# Mutating a nanobody against YcgZ

A single phenylalanine was the only aromatic residue in a largely helical site on YcgZ, a two-component-system connector protein from Pantoea. It shared that surface with several leucines and a scattering of polar and charged side chains. The binder was a nanobody, with three variable loops (CDR1, CDR2 and CDR3) on a supporting framework. All structures and binding effects described here came from computational prediction, not from laboratory measurement.

Target sequence: MQIKIFSIKPSGNGQLFLKKQALISEKEALGSLVTEILTNGKPLSRKTLCLEVLNKLDGNEDVNEKMIYNSIFKKLLGG

Starting nanobody: QVQLVESGGGVVQAGGSLRLSCAASGSLSDNALVAWYRQAPGNVRRLVAAISLRNGITNYEDSVRGRFTISRDNAENTVSLQMNSLKPEDTAIYYCNVMIFPEDSDRIIESWGQGTQVTVSS

Predicted starting complex, target first:
Amino acid sequence: MQIKIFSIKPSGNGQLFLKKQALISEKEALGSLVTEILTNGKPLSRKTLCLEVLNKLDGNEDVNEKMIYNSIFKKLLGG
Amino acid sequence: QVQLVESGGGVVQAGGSLRLSCAASGSLSDNALVAWYRQAPGNVRRLVAAISLRNGITNYEDSVRGRFTISRDNAENTVSLQMNSLKPEDTAIYYCNVMIFPEDSDRIIESWGQGTQVTVSS
């Protein structure tokens, strides 16, 4: 079943919606990483963020999670 | 301390290929992340591609996806960047970077190569 919201046509509107959803999911994932680091008593740093992202990616077969964490990783590496 | 030497740069026609190599002077641990960055004239140094030596996870800048491939060569101390379908916009100095995440420290140990020039002519 395909869900369309107010669009019979434009991939443009759908592309904007998907980009907005991806940004929300990335922000939520980053917030979760930060919260996990801090509640585990670790300092918040580029190192701890990179290591936590690599831990989330290790053995992960969920395409959506991999996309989100790879996007975060790219930003941490300066991409 | 890890010393890095890049090689494989040069001048190539648009549409051509080059293979860059980054050789490390010592053994790289599985806790290392190896990346290629590039810096075009008048621009900041930007990420091109990265590979985690722990689990082989790769990451690519959007403008190079499908054209460039980062890989660990059979010699475990070498990481390569295969660059296909080169464009004039790929002209830059390419730098190898290694980040090591020591388990007994909260520091990142980072090393940079000296850079290798890639020039893509029309």

Residues were numbered sequentially along each chain, without an antibody numbering scheme. Each trial was built on the best design so far, called the reference, and compared with it. The starting nanobody was the first reference.

## Trial 1: Asn59Trp

The predicted effect of Asn59Trp on binding was negative. In CDR2, Asn59 had hydrogen-bonded to the backbone of target Asn70 and rested against target Lys74. The variant could not be placed confidently, so its contacts were unknown, but the bulky ring may have been hard to accommodate.

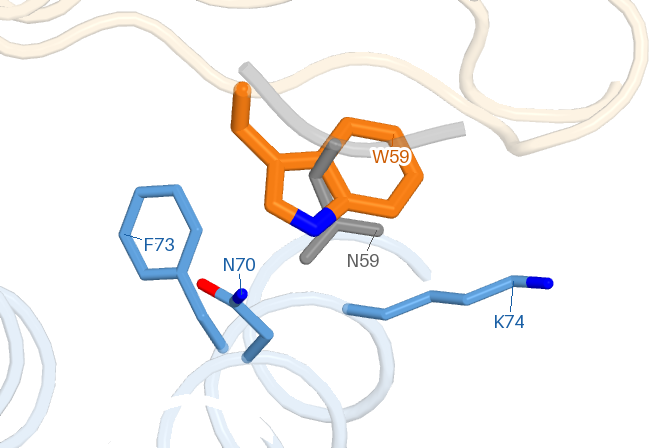
Asn59Trp beside target Asn70, Phe73 and Lys74, with the old side chain gray, the new one orange and target residues blue. Throughout, dashed lines are the polar contacts of just the one model drawn; the text goes by what most predictions agree on, which may be fewer bonds.

## Trial 2: Ile57Tyr and Met99Tyr

The binder with Ile57Tyr and Met99Tyr was predicted to underperform the reference. Ile57 in CDR2 had lain against target Leu57, while Met99 in CDR3 had only grazed target Arg46 and Leu77. No reliable arrangement emerged, and either tyrosine could have been responsible.

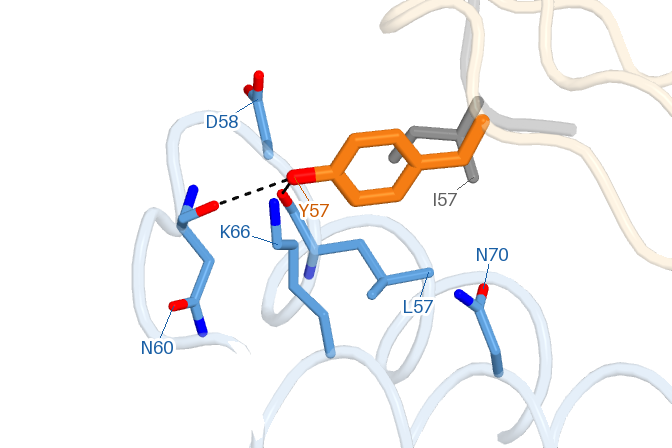
Ile57Tyr with target Leu57, Asp58, Asn60, Lys66 and Asn70.

## Trial 3: Asp106Arg and Glu110Asp

The variant with Asp106Arg and Glu110Asp was expected to bind far less avidly than the reference. In CDR3, Asp106 had brushed target Pro43 and Lys47, and Glu110 had brushed target Arg46. The new binding geometry was uncertain. Reversing one charge and shortening another acidic side chain plausibly suited this basic patch poorly.

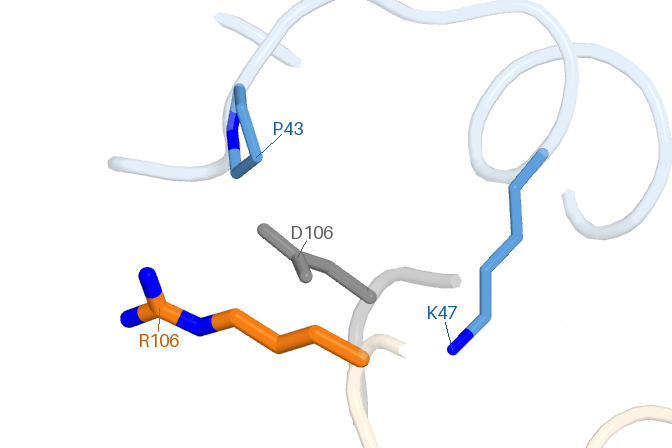
Asp106Arg near target Pro43 and Lys47, with the variant laid onto the reference's pose.

## Trial 4: Phe101Ile

Phe101Ile had a negative effect on modelled binding. The CDR3 phenylalanine had spanned target Lys47, Cys50 and Leu51, whereas the variant found no convincing placement. Isoleucine is also hydrophobic, so the ring's broad, flat shape probably mattered.

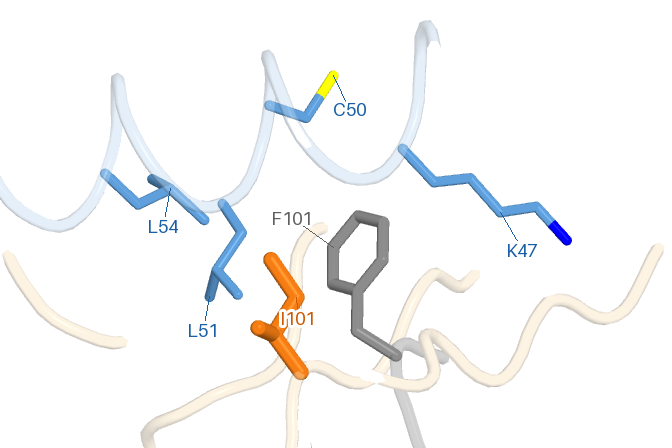
Phe101Ile among target Lys47, Cys50, Leu51 and Leu54.

## Trial 5: Arg107Tyr

The binder with Arg107Tyr roughly matched the reference in predicted binding. Both side chains at this CDR3 position only skimmed target Lys47, leaving little contact to gain or lose. The mutation was not kept.

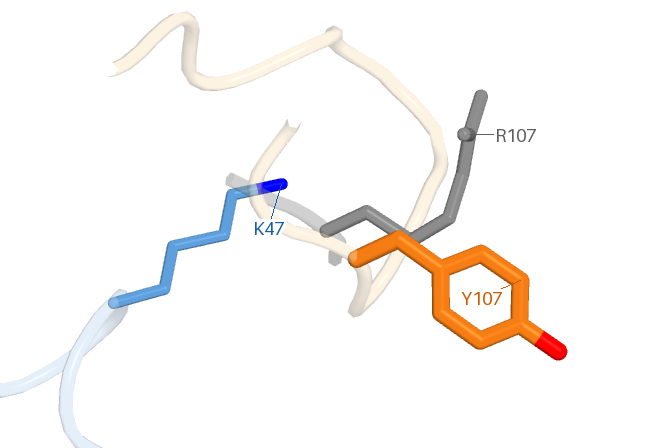
Arg107Tyr near target Lys47.

## Trial 6: Asn55Asp

The Asn55Asp variant was predicted to bind far less avidly than the reference. The binder's Asn55, in CDR2, had made glancing contact with target Leu54 and Asp58. The variant gave no trustworthy complex. Because aspartate is nearly the same size as asparagine, repulsion from target Asp58 was a likely cause.

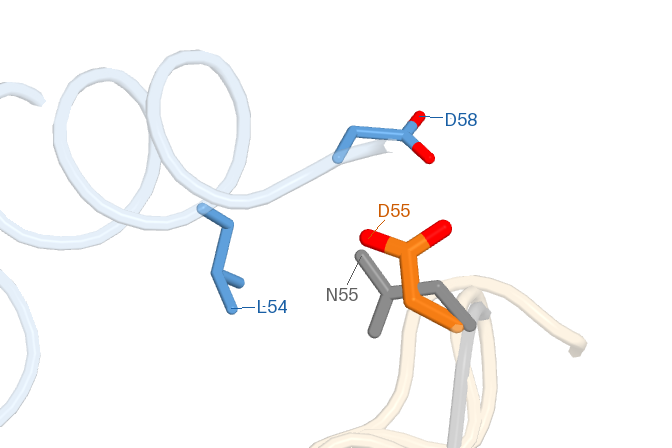
Asn55Asp near target Leu54 and Asp58, with the variant superimposed on the reference's pose.

## Trial 7: Ile108His

The computed effect of Ile108His on binding was about neutral. Ile108 in CDR3 had leaned on target Arg46 and Lys47, and histidine retained only the Arg46 contact. Elsewhere, binder Ile57 gained packing against target Leu54, perhaps offsetting the loss. The reference stayed unchanged.

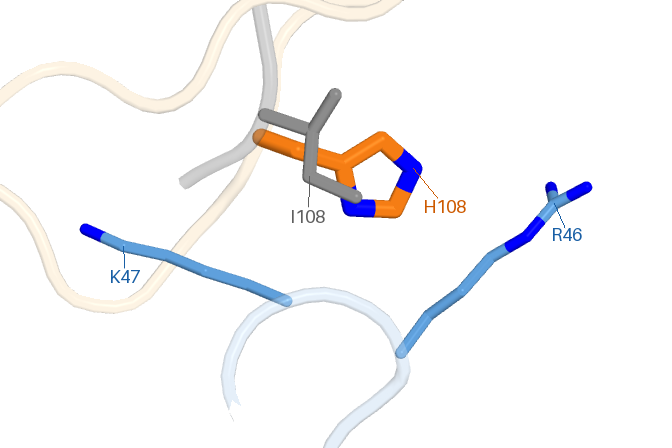
Ile108His beside target Arg46 and Lys47.

## Trial 8: Met99Leu and Ser105Asp

The binder with Met99Leu and Ser105Asp fell short of the reference in the predictions. In CDR3, Met99 had lightly touched target Arg46 and Leu77, and the backbone of Ser105 had hydrogen-bonded to target Lys47. Aspartate near lysine might have looked attractive, but with two mutations and no dependable structure, the cause of the loss remained open.

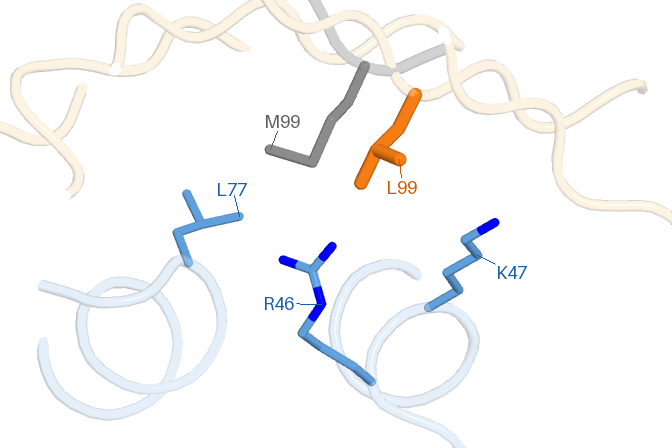
Met99Leu with target Arg46, Lys47 and Leu77.

## Trial 9: Leu33Trp

The Leu33Trp variant was expected to bind less avidly than the reference, still the starting nanobody. Leu33 in CDR1 had nestled against target Phe73 and Leu77. With tryptophan the placement became uncertain, possibly because the ring overfilled this hydrophobic space.

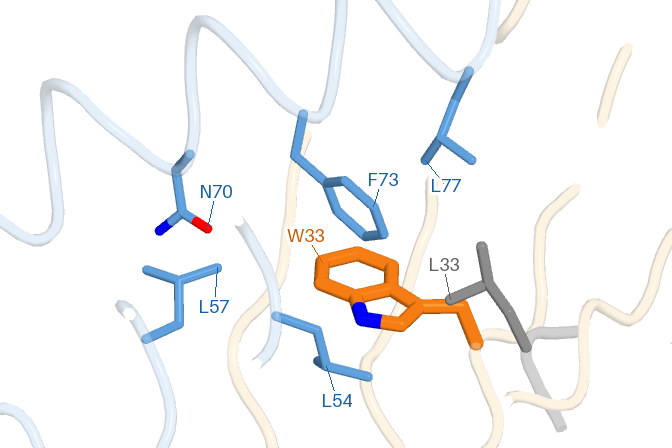
Leu33Trp among target Leu54, Leu57, Asn70, Phe73 and Leu77.

## Trial 10: Asn55Ile and Ser105Thr

Together, Asn55Ile and Ser105Thr had a positive effect on predicted binding. Where asparagine had scarcely reached the target, Ile55 packed against target Leu54, Leu57 and Asp58. Thr105 made no steady contact, losing the backbone hydrogen bond to target Lys47, and binder Asn59 lost its bond to the backbone of target Asn70. Covering the two leucines was a plausible source of the gain, although neither mutation was tested alone. Both entered the reference.

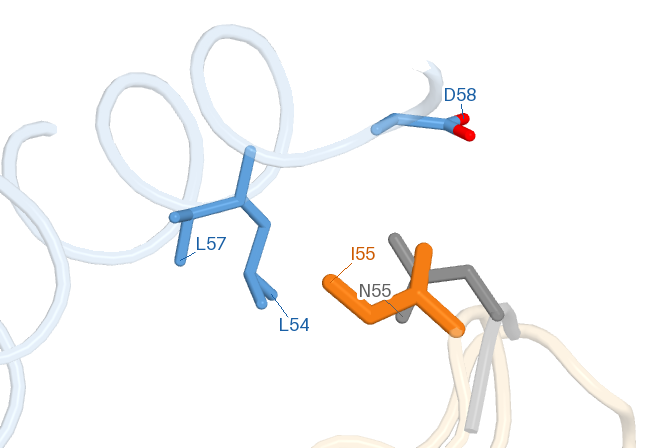
Asn55Ile with target Leu54, Leu57 and Asp58.

## Trial 11: Leu33Gly

The binder with Leu33Gly was predicted to underperform the reference by a wide margin. Leu33 had been in contact with target Phe73, and the variant could not be positioned reliably. Removing the side chain probably left a gap and may have loosened CDR1.

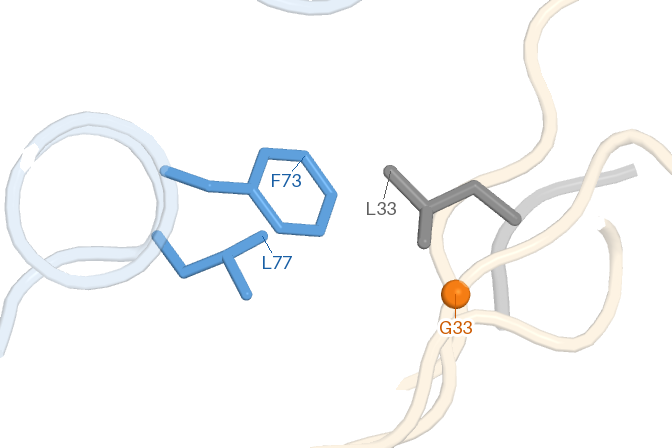
Leu33Gly opposite target Phe73 and Leu77.

## Trial 12: Ile109Asp

The Ile109Asp variant was expected to bind more avidly than the reference, and replaced it. Neither residue at this CDR3 position touched the target steadily. Elsewhere, binder Asn59 regained its bond to the backbone of target Asn70, Met99 settled against target Leu77, and the Pro102 backbone hydrogen-bonded to target Lys47. Binder Arg54 lost its salt bridge to target Asp58. The benefit therefore seemed indirect, perhaps arising from a shift in the loop.

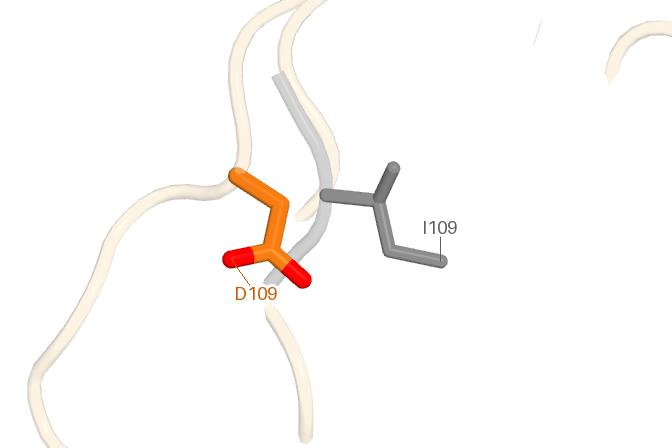
Ile109Asp, with the old binder laid onto the new pose and no target residue close enough to draw.

## Trial 13: Ile55Asn and Arg107Asp

The modelled effect of Ile55Asn with Arg107Asp on binding was strongly negative. Restoring asparagine reduced the packing against target Leu54, Leu57 and Asp58 to faint contact. Asp107, like arginine, merely grazed target Lys47. The contacts pointed toward position 55, without excluding a contribution from position 107.

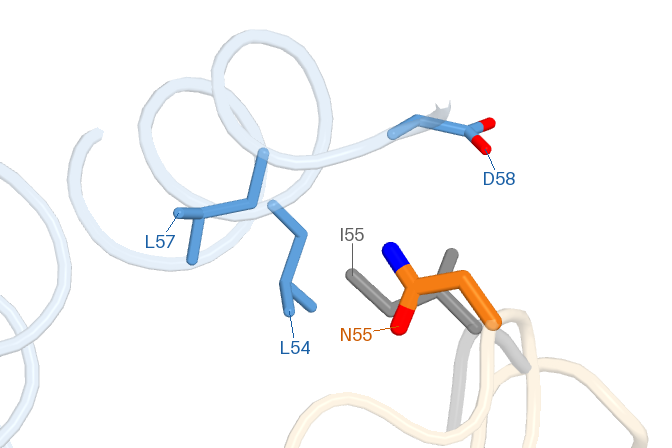
Ile55Asn with target Leu54, Leu57 and Asp58.

## Trial 14: Asp30Asn

The binder with Asp30Asn was about level with the reference in computed binding. This CDR1 position had no stable target contact before or after, which suggested that its charge mattered little. The mutation was not carried forward.

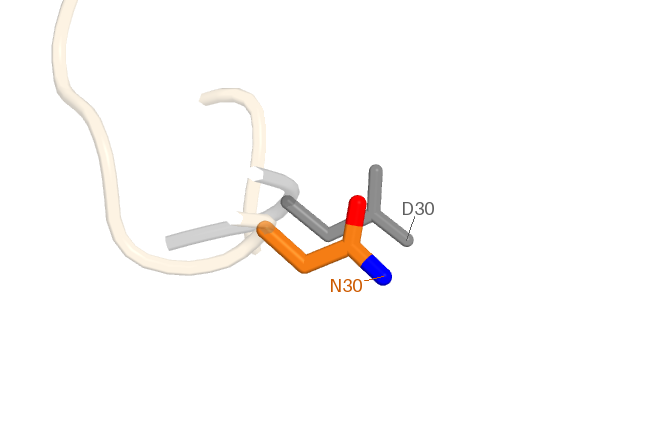
Asp30Asn, with no target residue near enough to show.

## Trial 15: Asn59Thr

The Asn59Thr variant was predicted to bind more avidly than the reference. Threonine gave up the bond to the backbone of target Asn70 but kept another hydrogen bond to that residue. It also preserved the packing against target Lys74 and added contact with target Phe73. Its hydroxyl and methyl groups apparently suited this partly polar, partly hydrophobic spot, without tryptophan's bulk. The mutation was kept.

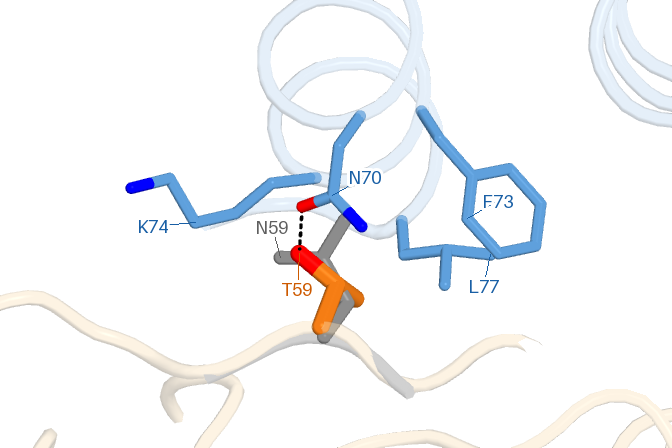
Asn59Thr among target Asn70, Phe73, Lys74 and Leu77.

## Trial 16: Leu33Val

The effect of Leu33Val on predicted binding was positive, and it joined the reference. Valine stayed against target Phe73 but no longer packed against target Leu77. Meanwhile, binder Ser52 gained contact with target Leu54, and binder Arg54 recovered its salt bridge to target Asp58. Since tryptophan and glycine had both fared worse here, a modest trim may have let CDR2 approach while preserving hydrophobic contact.

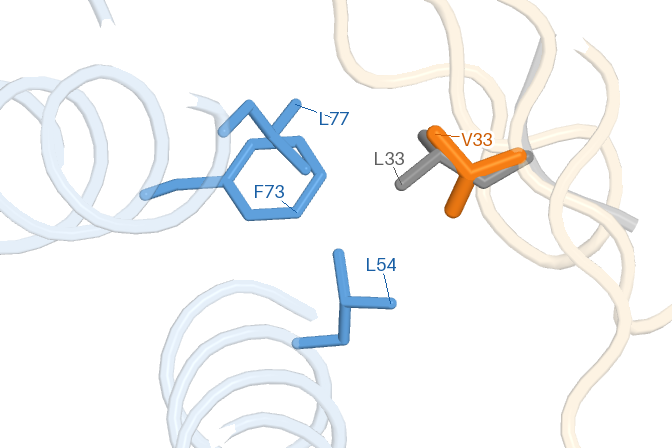
Leu33Val with target Leu54, Phe73 and Leu77.

## Trial 17: Ile55Lys

The binder with Ile55Lys was computed to underperform the reference. Lysine kept contact with target Asp58 and formed a salt bridge to it, but lost the packing against target Leu54 and Leu57. Binder Ile57 picked up contact with target Leu54. Covering the leucines from position 55 seemed worth more than the charge pair, and isoleucine stayed.

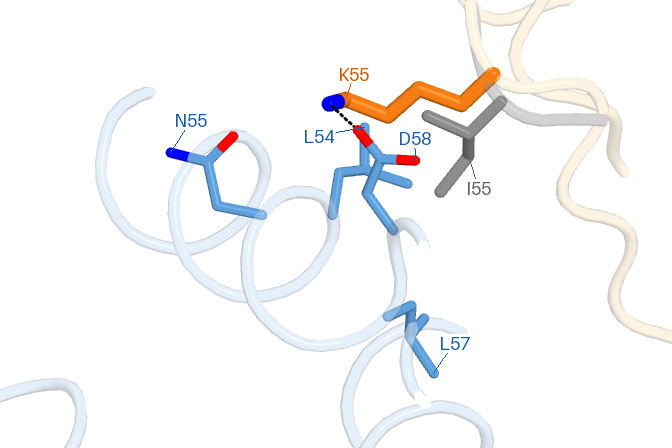
Ile55Lys beside target Leu54, Asn55, Leu57 and Asp58.

## The resulting design

The best design came from trial 16 and carried Leu33Val, Asn55Ile, Asn59Thr, Ser105Thr and Ile109Asp. It was predicted to bind far better than the starting nanobody, with a confidently modelled interface.

Final sequence: QVQLVESGGGVVQAGGSLRLSCAASGSLSDNAVVAWYRQAPGNVRRLVAAISLRIGITTYEDSVRGRFTISRDNAENTVSLQMNSLKPEDTAIYYCNVMIFPEDTDRIDESWGQGTQVTVSS

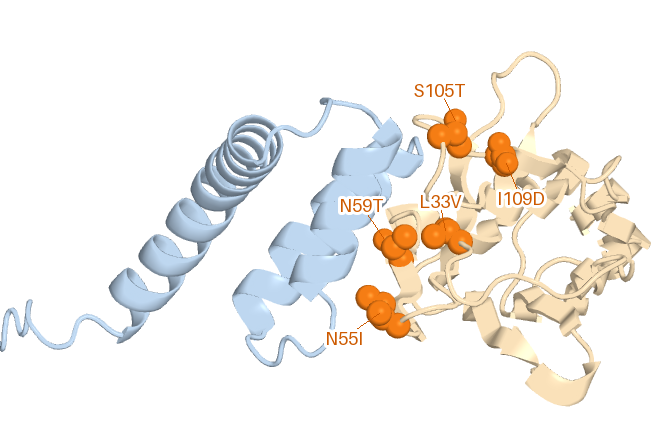
The whole final complex, with the target pale blue, the binder pale orange and side chains that differ from the start as orange spheres.

## What YcgZ wanted from a binder

The predictions favored compact side chains over the site's hydrophobic residues. Binder Val33 met target Phe73, while Ile55 and Ile57 together covered target Leu54 and Leu57. Binder Thr59 combined packing against target Phe73 and Lys74 with a hydrogen bond to target Asn70. At binder position 101, an aromatic ring was preferred to isoleucine against target Lys47, Cys50 and Leu51.

Complementary charges surrounded this core, with binder Arg54, Asp62 and Glu110 pairing with target Asp58, Lys74 and Arg46, respectively. In the final model, the backbones of binder Pro102 and Thr105 both hydrogen-bonded to target Lys47. Framework residues Tyr37 and Leu47 engaged target Leu77, although their importance went untested.

The predictions disfavored tryptophan at binder positions 33 and 59, glycine at 33, and polar or charged residues at 55, especially aspartate. They also disfavored the paired mutations that disturbed the acidic residues at 106 and 110. Overall, they favored closely fitted hydrophobic contact, with salt bridges around it that did not come at its expense.